Biochemist: How does a nanobody grip a surface that mixes greasy side chains, polar groups and exposed backbone across helix, strand and loop? That is the problem at this site on a YraN family protein from Moraxellaceae.

The target sequence: MDTIRTPQQQLGDWAEQCATYHAQQQGFHLITQNYHCRGGELDLVLVKNQLLVFMEVKARSNQHYGLASEMLTASKQKKMMKAIQHFLQHYPEYANYDYRFDLFAIQFQYSTQNTINLLQQHRPIPYHYEWIEHAFLWQD

The starting nanobody: DVQLQASGGGSVQAGGSLRLSCVASQNISGLLLLGWYRQVPGSQRERVALILGDLTMYAGSVEGRFTISRDNAKNSIYLQMNNLKPEDSAVYYCRAQLNRYYWGQGTQVTVSS

Computed backbone of the complex, before any changes:
Amino acid sequence: MDTIRTPQQQLGDWAEQCATYHAQQQGFHLITQNYHCRGGELDLVLVKNQLLVFMEVKARSNQHYGLASEMLTASKQKKMMKAIQHFLQHYPEYANYDYRFDLFAIQFQYSTQNTINLLQQHRPIPYHYEWIEHAFLWQD
Amino acid sequence: DVQLQASGGGSVQAGGSLRLSCVASQNISGLLLLGWYRQVPGSQRERVALILGDLTMYAGSVEGRFTISRDNAKNSIYLQMNNLKPEDSAVYYCRAQLNRYYWGQGTQVTVSS
């Protein structure tokens, strides 16, 4: 039972809803959200035709200019891979699908605090986004 | 454009071993998804083994008998197949992911009882 979600967690939830919306506009169907297993997690799992997309969702304030790919640490990628392995083991119906690993990067127009204020006031949140297909390269 | 060249198939009696090789025309270092698939005529191509980053996955029917590996220095993907059974007979295909999926040409494995 959830007791309290922090403003940062609420903003993360909003960002995932935003990514889901844009994916659905492109014809994807959401299979699951916030998939967890021991040692792993996935933000979104989406499907379109025979393509299964594992999507990481990241949000940043107007004060952050780095490359979207820099938002993923090696530790995060390992957790994602573990969760993908677990997911594919438990959902054998997707065994012969194509797989894709995407990053949905949301850039808020305002600072983190101002964006949180808008969220808590139920006001529109200005943002831009970058949807990066095949966003992950393995570094071993 | 990536080309994958699979080899190492052949005929073997049940209980035997084979090692399949797949050589890529480009550097495979850093690729997240590499795999071996097989197909019996009239059926869909099915996943046999998959490299997912530093993790591996196997079809239940081959787990414990088959081992997938990669050699980045040789741009190669391998499938070591031990304790082969007649039901392992199929055309085997390697697969790699870059900006899209690439398939090797098949190599036939025939296991006689």
């Amino acid at each position: 039972m959830d007791t309290i979600r922090t403003p940062q967690q609420q903003l993360g939830d909003w960002a995932e809803q935003c990514a889901t919306y844009h994916a659905q506009q492109q014809g994807f169907h959401l299979i699951t959200q916030n998939y967890h297993c021991r040692g792993g997690e996935l933000d979104l799992v989406l499907v379109k035709n025979q393509l299964l997309v594992f999507m990481e969702v990241k949000a940043r304030s107007n004060q952050h200019y780095g490359l979207a790919s820099e938002m993923l640490t090696a530790s995060k990628q390992k957790k994602m891979m573990k969760a993908i392995q677990h997911f594919l083991q438990h959902y054998p119906e997707y065994a012969n699908y194509d797989y894709r690993f995407d990053l949905f990067a949301i850039q808020f127009q305002y600072s983190t605090q101002n964006t949180i204020n808008l969220l808590q006031q139920h006001r529109p949140i200005p943002y831009h986004y970058e949807w990066i297909e095949h966003a992950f390269l393995w570094q071993d | 454009d990536v080309q994958l060249q699979a080899s190492g198939g052949g005929s073997v009696q049940a209980g035997g071993s084979l090692r399949l090789s797949c050589v890529a025309s480009q550097n495979i270092s850093g690729l997240l998804l590499l795999g071996w698939y097989r197909q019996v005529p009239g059926s869909q191509r099915e996943r046999v083994a998959l490299i997912l980053g530093d993790l591996t996955m196997y079809a239940g029917s081959v787990e414990g008998r088959f081992t997938i590996s990669r050699d980045n220095a040789k741009n190669s993907i391998y499938l070591q197949m031990n304790n082969l059974k007649p039901e392992d007979s199929a055309v085997y295909y390697c697969r790699a992911q870059l900006n899209r999926y690439y398939w090797g040409q098949g190599t036939q494995v025939t296991v006689s009882s």

Structural biologist: Every structure here is computed, and every verdict on binding is a prediction from the modeled interface rather than a measurement. Numbering is sequential along each chain, with no antibody scheme.

Biochemist: The first trial is L32F+L33G, in CDR1. How does it compare with the start, our reference?

Structural biologist: Predicted binding is reduced. Binder L32 nestles among target M81, F101, F136 and W138, whereas phenylalanine keeps only the first two. Glycine at 33 gives up the leucine's contacts with target Y99 and F101. Thinner hydrophobic packing probably outweighs the contacts gained elsewhere, though neither swap can be blamed alone.

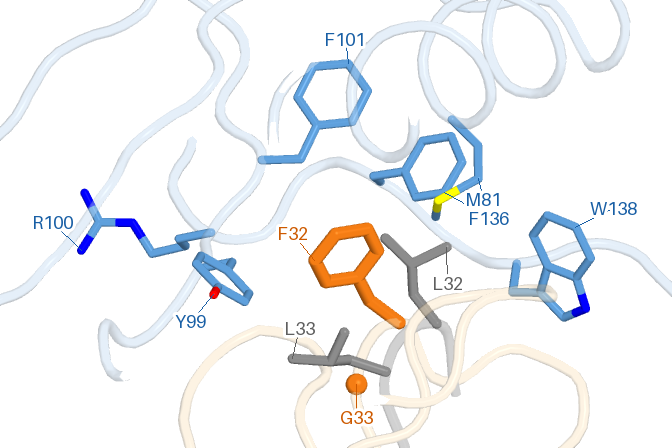
L32F+L33G near target M81, Y99, F101, F136 and W138, with old side chains gray, new ones orange and target residues blue. These views use one predicted model apiece and draw its polar contacts as dashes; some don't hold up in repeat predictions, and the text doesn't count them.

Biochemist: What about M57H, in CDR2?

Structural biologist: It comes out behind in the prediction. Methionine lies against Q85 and L88 on the target helix, and histidine shifts to L88 and Q89. Binder L52 also loses target M81 and F101, so the stiffer ring may unsettle neighboring packing.

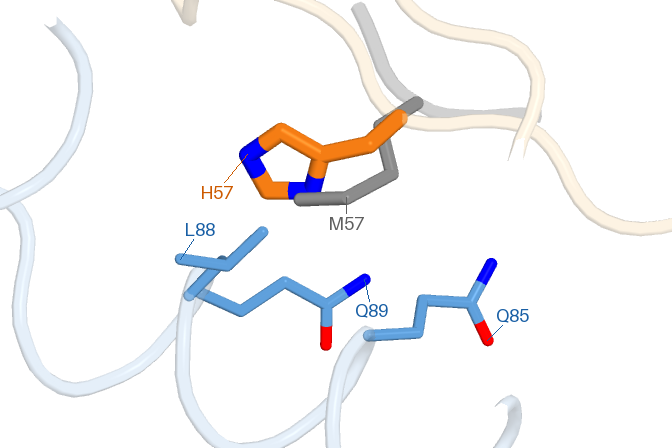
M57H beside target Q85, L88 and Q89.

Biochemist: And L32E by itself?

Structural biologist: That is predicted to be severely damaging. Glutamate still reaches target M81 and W138 but loses F101 and F136, and hydrogen bonds to target N96 and H134 disappear elsewhere. Stripping water from a carboxylate among nonpolar residues is probably costly.

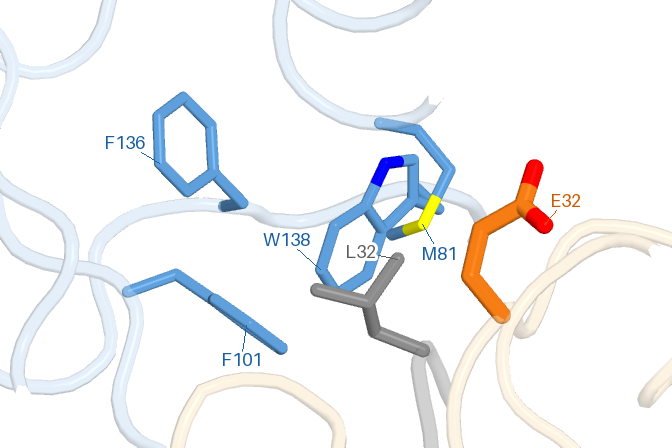
L32E with target M81, F101, F136 and W138.

Biochemist: What does D54L do in CDR2?

Structural biologist: Predicted binding is reduced. Both aspartate and leucine rest against target W138, so the contacts do not explain the drop.

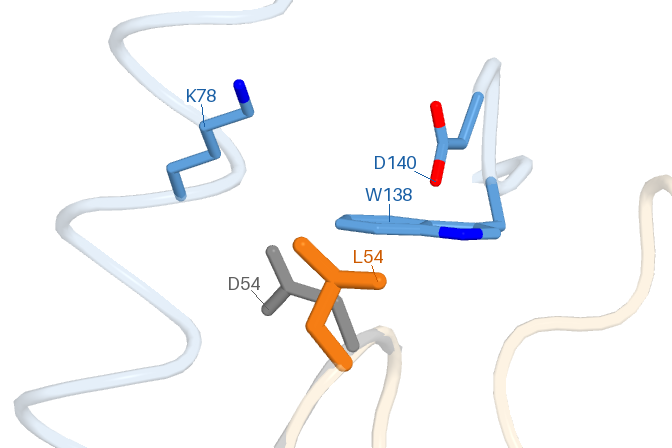
D54L near target K78, W138 and D140.

Biochemist: How about G30L+Q97F, spanning CDR1 and CDR3?

Structural biologist: The pair falls far behind in the prediction, with no reliable binding arrangement. In the reference, binder G30 makes a backbone-to-backbone hydrogen bond with target W138, and binder Q97 hydrogen-bonds to target H134. Leucine restricts the backbone and phenylalanine lacks the amide, so either could be responsible.

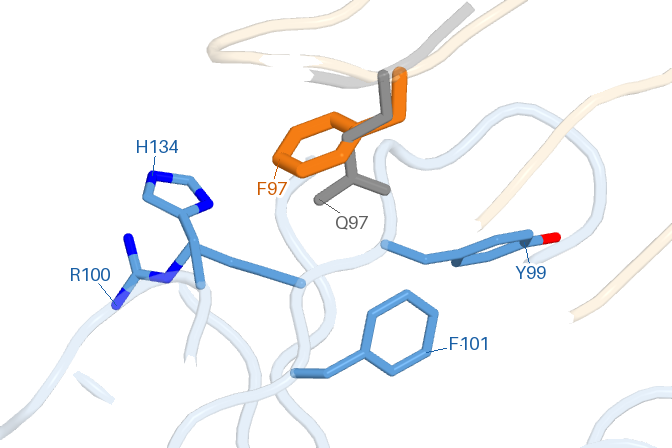
Q97F with target Y99, R100, F101 and H134.

Biochemist: And L34D+L98G, in the same two loops?

Structural biologist: Predicted binding is improved, and this becomes the reference. Binder L34 has no lasting contact, but aspartate hydrogen-bonds to target Y99. Position 98 only grazes the target before and after. The nanobody also shifts: its L50 takes over from L33 against target Y99, its framework R47 exchanges target N96 for the Y97 backbone, and its D54 gains a backbone hydrogen bond with target Q85. The new polar contact and a more flexible CDR3 may both contribute.

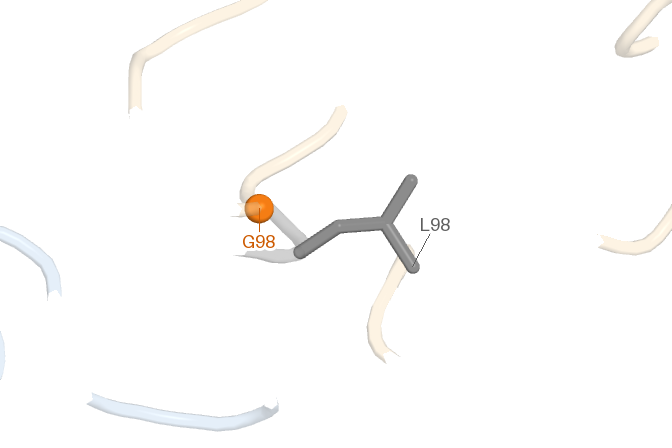
L98G, with the old binder laid onto the new pose and no target residue close enough to draw.

Biochemist: What happens with G98N?

Structural biologist: It is predicted to be strongly damaging. Glycine only brushes target H134 and F136. Asparagine gains a backbone hydrogen bond with H134, but binder Q97 loses its bond to the target Y99 backbone. I infer that this loop settles better with glycine.

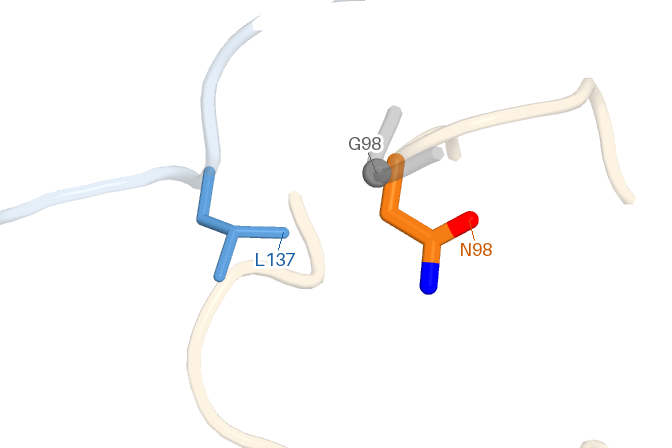
G98N near target L137.

Biochemist: How does S29P+T56I fare, in CDR1 and CDR2?

Structural biologist: It is predicted to be tolerated, with binding essentially unchanged, so the reference stays. Neither old residue holds the target in this pose. Proline merely skims target W138 and isoleucine finds no partner, so there is probably little to gain or lose.

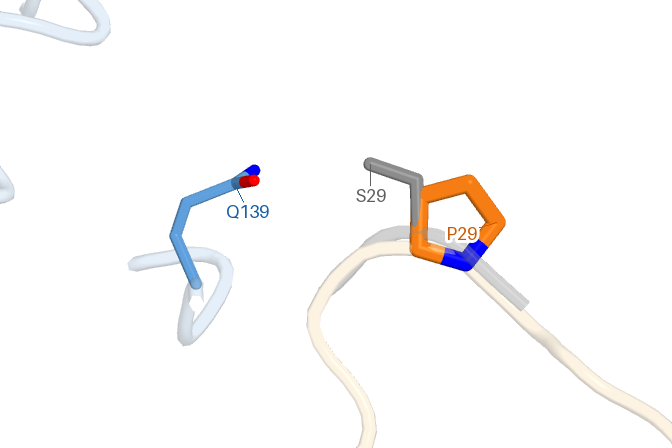
S29P near target Q139.

Biochemist: What about D34N+R100G, in CDR1 and CDR3?

Structural biologist: Predicted binding is greatly reduced, and no dependable pose emerges. Binder D34 hydrogen-bonds to target Y99, while binder R100 hardly meets target H134. A neutral amide accepts hydrogen bonds less strongly than a carboxylate, but the added glycine could also loosen CDR3.

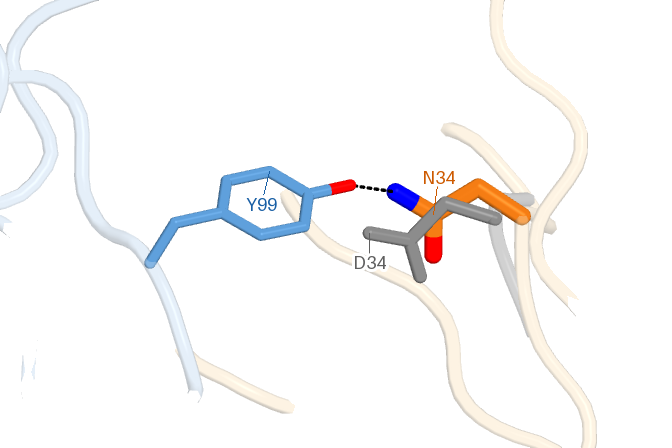
D34N beside target Y99.

Biochemist: And L52Q, in CDR2?

Structural biologist: It comes out far behind in the prediction, without a trustworthy pose. The leucine sits against M81 and Q85 on the target helix. Glutamine is similar in size but polar, which suggests this spot needs a nonpolar surface.

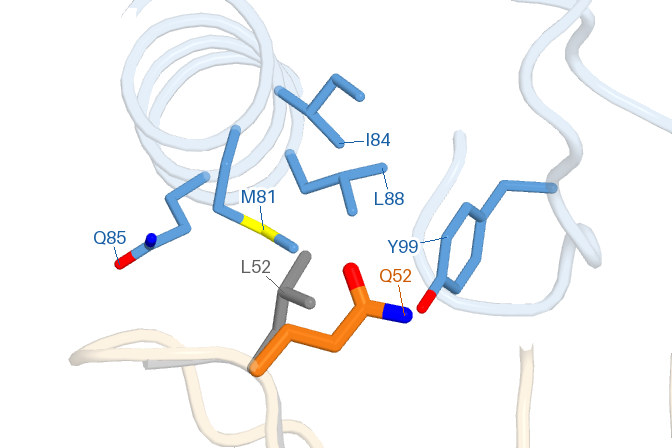
L52Q laid onto the earlier design's pose, with target M81, I84, Q85, L88 and Y99.

Biochemist: What does N99F do in CDR3?

Structural biologist: It is predicted to be advantageous and is carried forward as the reference. Asparagine only grazes target H134, whereas phenylalanine lies across target A135, F136 and L137. Binder L32 and Q97 both gain contact with target F101, although Q97 gives up one hydrogen bond to target Y99. Covering that nonpolar loop with a ring probably supplies the gain.

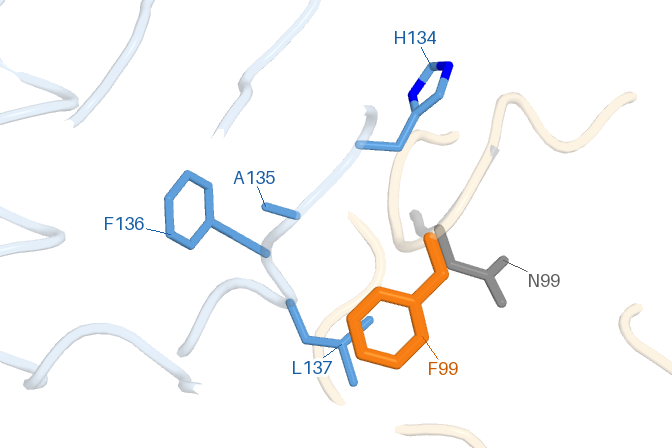
N99F with target H134, A135, F136 and L137.

Biochemist: How about L31W+R100N, in CDR1 and CDR3?

Structural biologist: Predicted binding is reduced. Position 31 stays at the fringe of target L137, now also brushing W138, and position 100 stays marginal to target H134. Binder L32 gains target M81, but binder F99 loses target A135 and F136, and Q97 loses target F101. The cost seems indirect and could come from either swap.

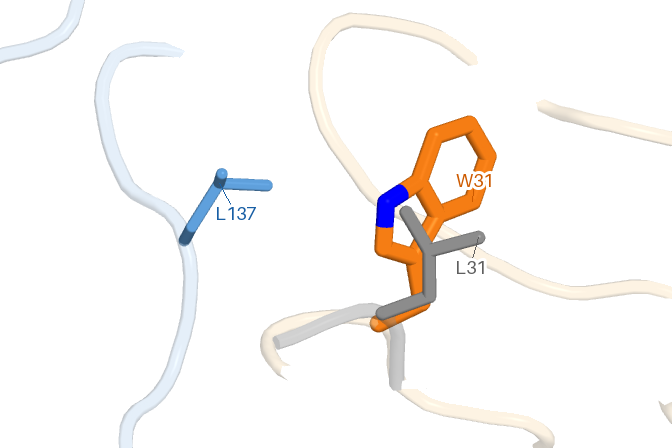
L31W near target L137.

Biochemist: And L32R+D54T?

Structural biologist: Together they are predicted to be severely damaging, and the placement becomes uncertain. In the reference, binder L32 presses against target F101 and W138, and D54 has its backbone hydrogen bond with target Q85. Charge at 32 is suspect, as with glutamate, but replacing D54 also carries a predicted cost in the D54L trial.

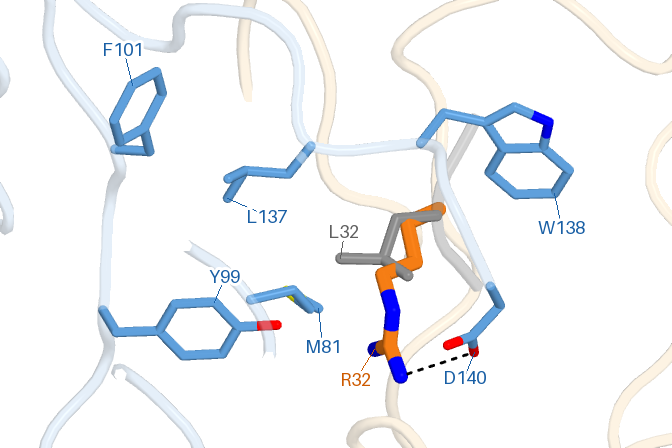
L32R with target M81, Y99, F101, L137 and W138.

Biochemist: What about G98L+F99R, side by side in CDR3?

Structural biologist: That lands far behind in the prediction. Arginine abandons the ring's patch on target A135, F136 and L137 and only skirts I132 through H134. Leucine, like glycine, makes little contact. Binder Q97 trades target F101 and the Y99 backbone for a hydrogen bond to H134. Losing the ring and losing the glycine may both matter.

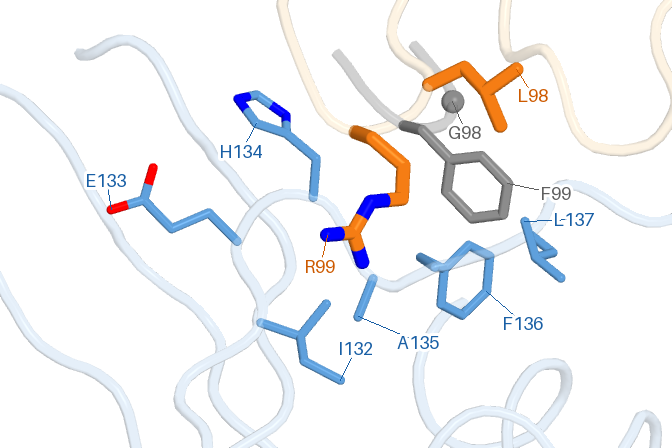
G98L+F99R along target I132 through L137.

Biochemist: How does G30W fare?

Structural biologist: Predicted binding is sharply reduced. Tryptophan reaches target L137, but the backbone hydrogen bond with W138 goes. Binder L32 and Q97 lose target F101, and F99 loses target A135. New hydrogen bonds to target D98 and Y99 evidently do not compensate. Bulk at 30 probably hinders close backbone approach, which would fit the leucine variant too.

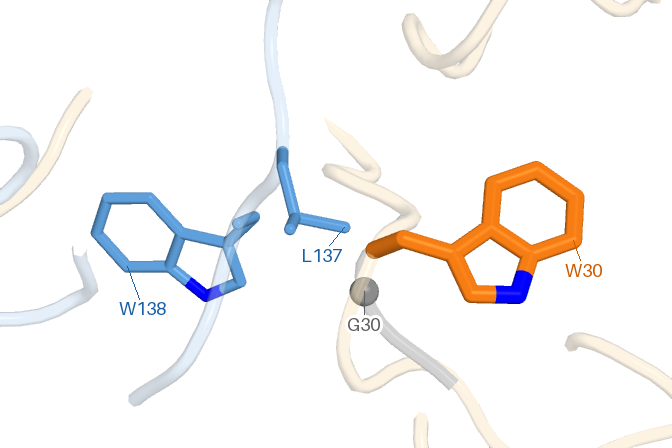
G30W beside target L137 and W138.

Biochemist: And D34Q+L55F, in CDR1 and CDR2?

Structural biologist: The combination is predicted to be highly damaging, with no convincing pose. Binder D34 bonds to target Y99, and L55 lies along target Q85, L88 and Q89. Glutamine removes the charge, as asparagine does, while phenylalanine might crowd the helix. Their effects cannot be separated.

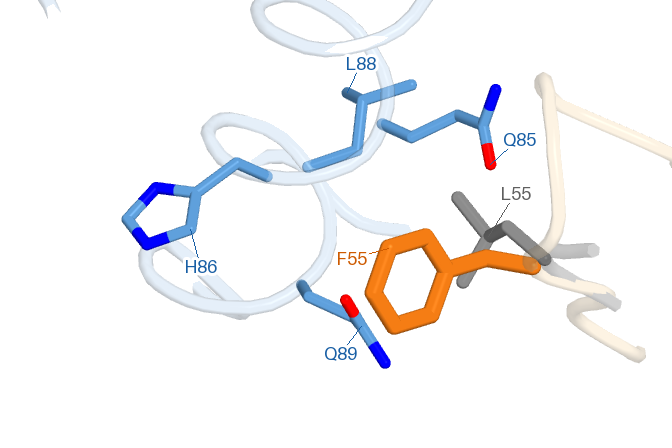
L55F laid onto the earlier design's pose, with target Q85, H86, L88 and Q89.

Biochemist: What about Y101R, in CDR3?

Structural biologist: It comes out far behind in the prediction, and the model cannot place it reliably. The binder's tyrosine hydrogen-bonds to the target Y99 backbone while leaning on target H134. A flexible, charged arginine probably cannot do both jobs as the rigid ring does.

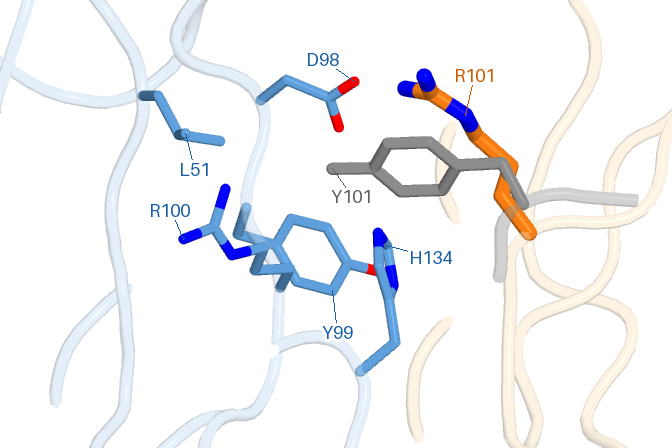
Y101R laid onto the earlier design's pose, with target D98, Y99, R100 and H134.

Biochemist: And L31P, in CDR1?

Structural biologist: Predicted binding is reduced. The leucine only brushes target L137, and proline has no lasting contact. However, neighboring G30 loses its backbone bond with target W138, and binder L32 and Q97 lose target F101. Proline's constrained backbone probably reshapes the loop.

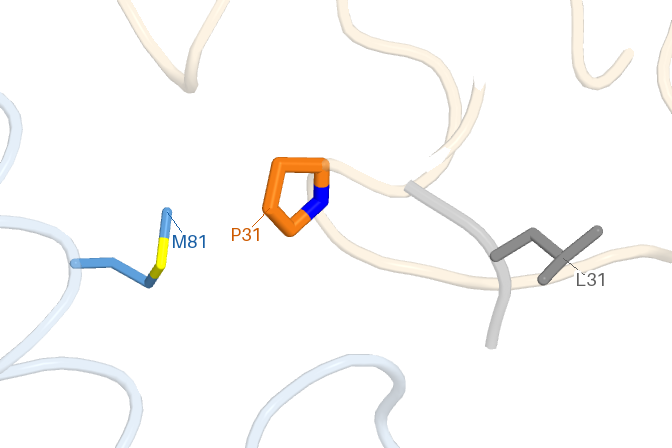
L31P near target M81, with the old binder laid onto the new pose.

Biochemist: Which design is best overall?

Structural biologist: The one carrying L34D+L98G+N99F. Its predicted binding is greatly improved over the start, and its interface is modeled with confidence.

Its sequence: DVQLQASGGGSVQAGGSLRLSCVASQNISGLLLDGWYRQVPGSQRERVALILGDLTMYAGSVEGRFTISRDNAKNSIYLQMNNLKPEDSAVYYCRAQGFRYYWGQGTQVTVSS

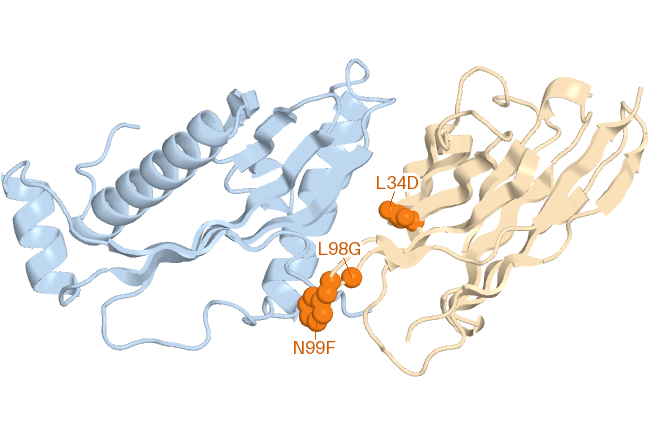
The whole final complex, with the target pale blue, the binder pale orange and side chains that differ from the start as orange spheres.

Biochemist: So what does this target want from a binder?

Structural biologist: The predictions favor nonpolar cover in three places: binder L32 against target F101 and W138, binder L52 against the target helix at M81 and Q85, and binder F99 across target A135 to L137. Binder L50, L55 and M57 add further packing.

They also favor well-placed polar groups. Binder D34 hydrogen-bonds to the side chain of target Y99, and binder Q97 and Y101 to its backbone, though D34's benefit is never isolated. Binder R95 forms a salt bridge with target D98, and R47 bonds to the backbone of target A95 and Y97, but neither is tested by a swap.

On the binder, the predictions favor keeping glycine at 30 and 98, aspartate at 54 and tyrosine at 101. They argue against charge at 32, a polar side chain at 52, histidine at 57, bulk at 30 and proline at 31. Even a residue with little contact of its own can matter, apparently by positioning the neighbors that hold the target.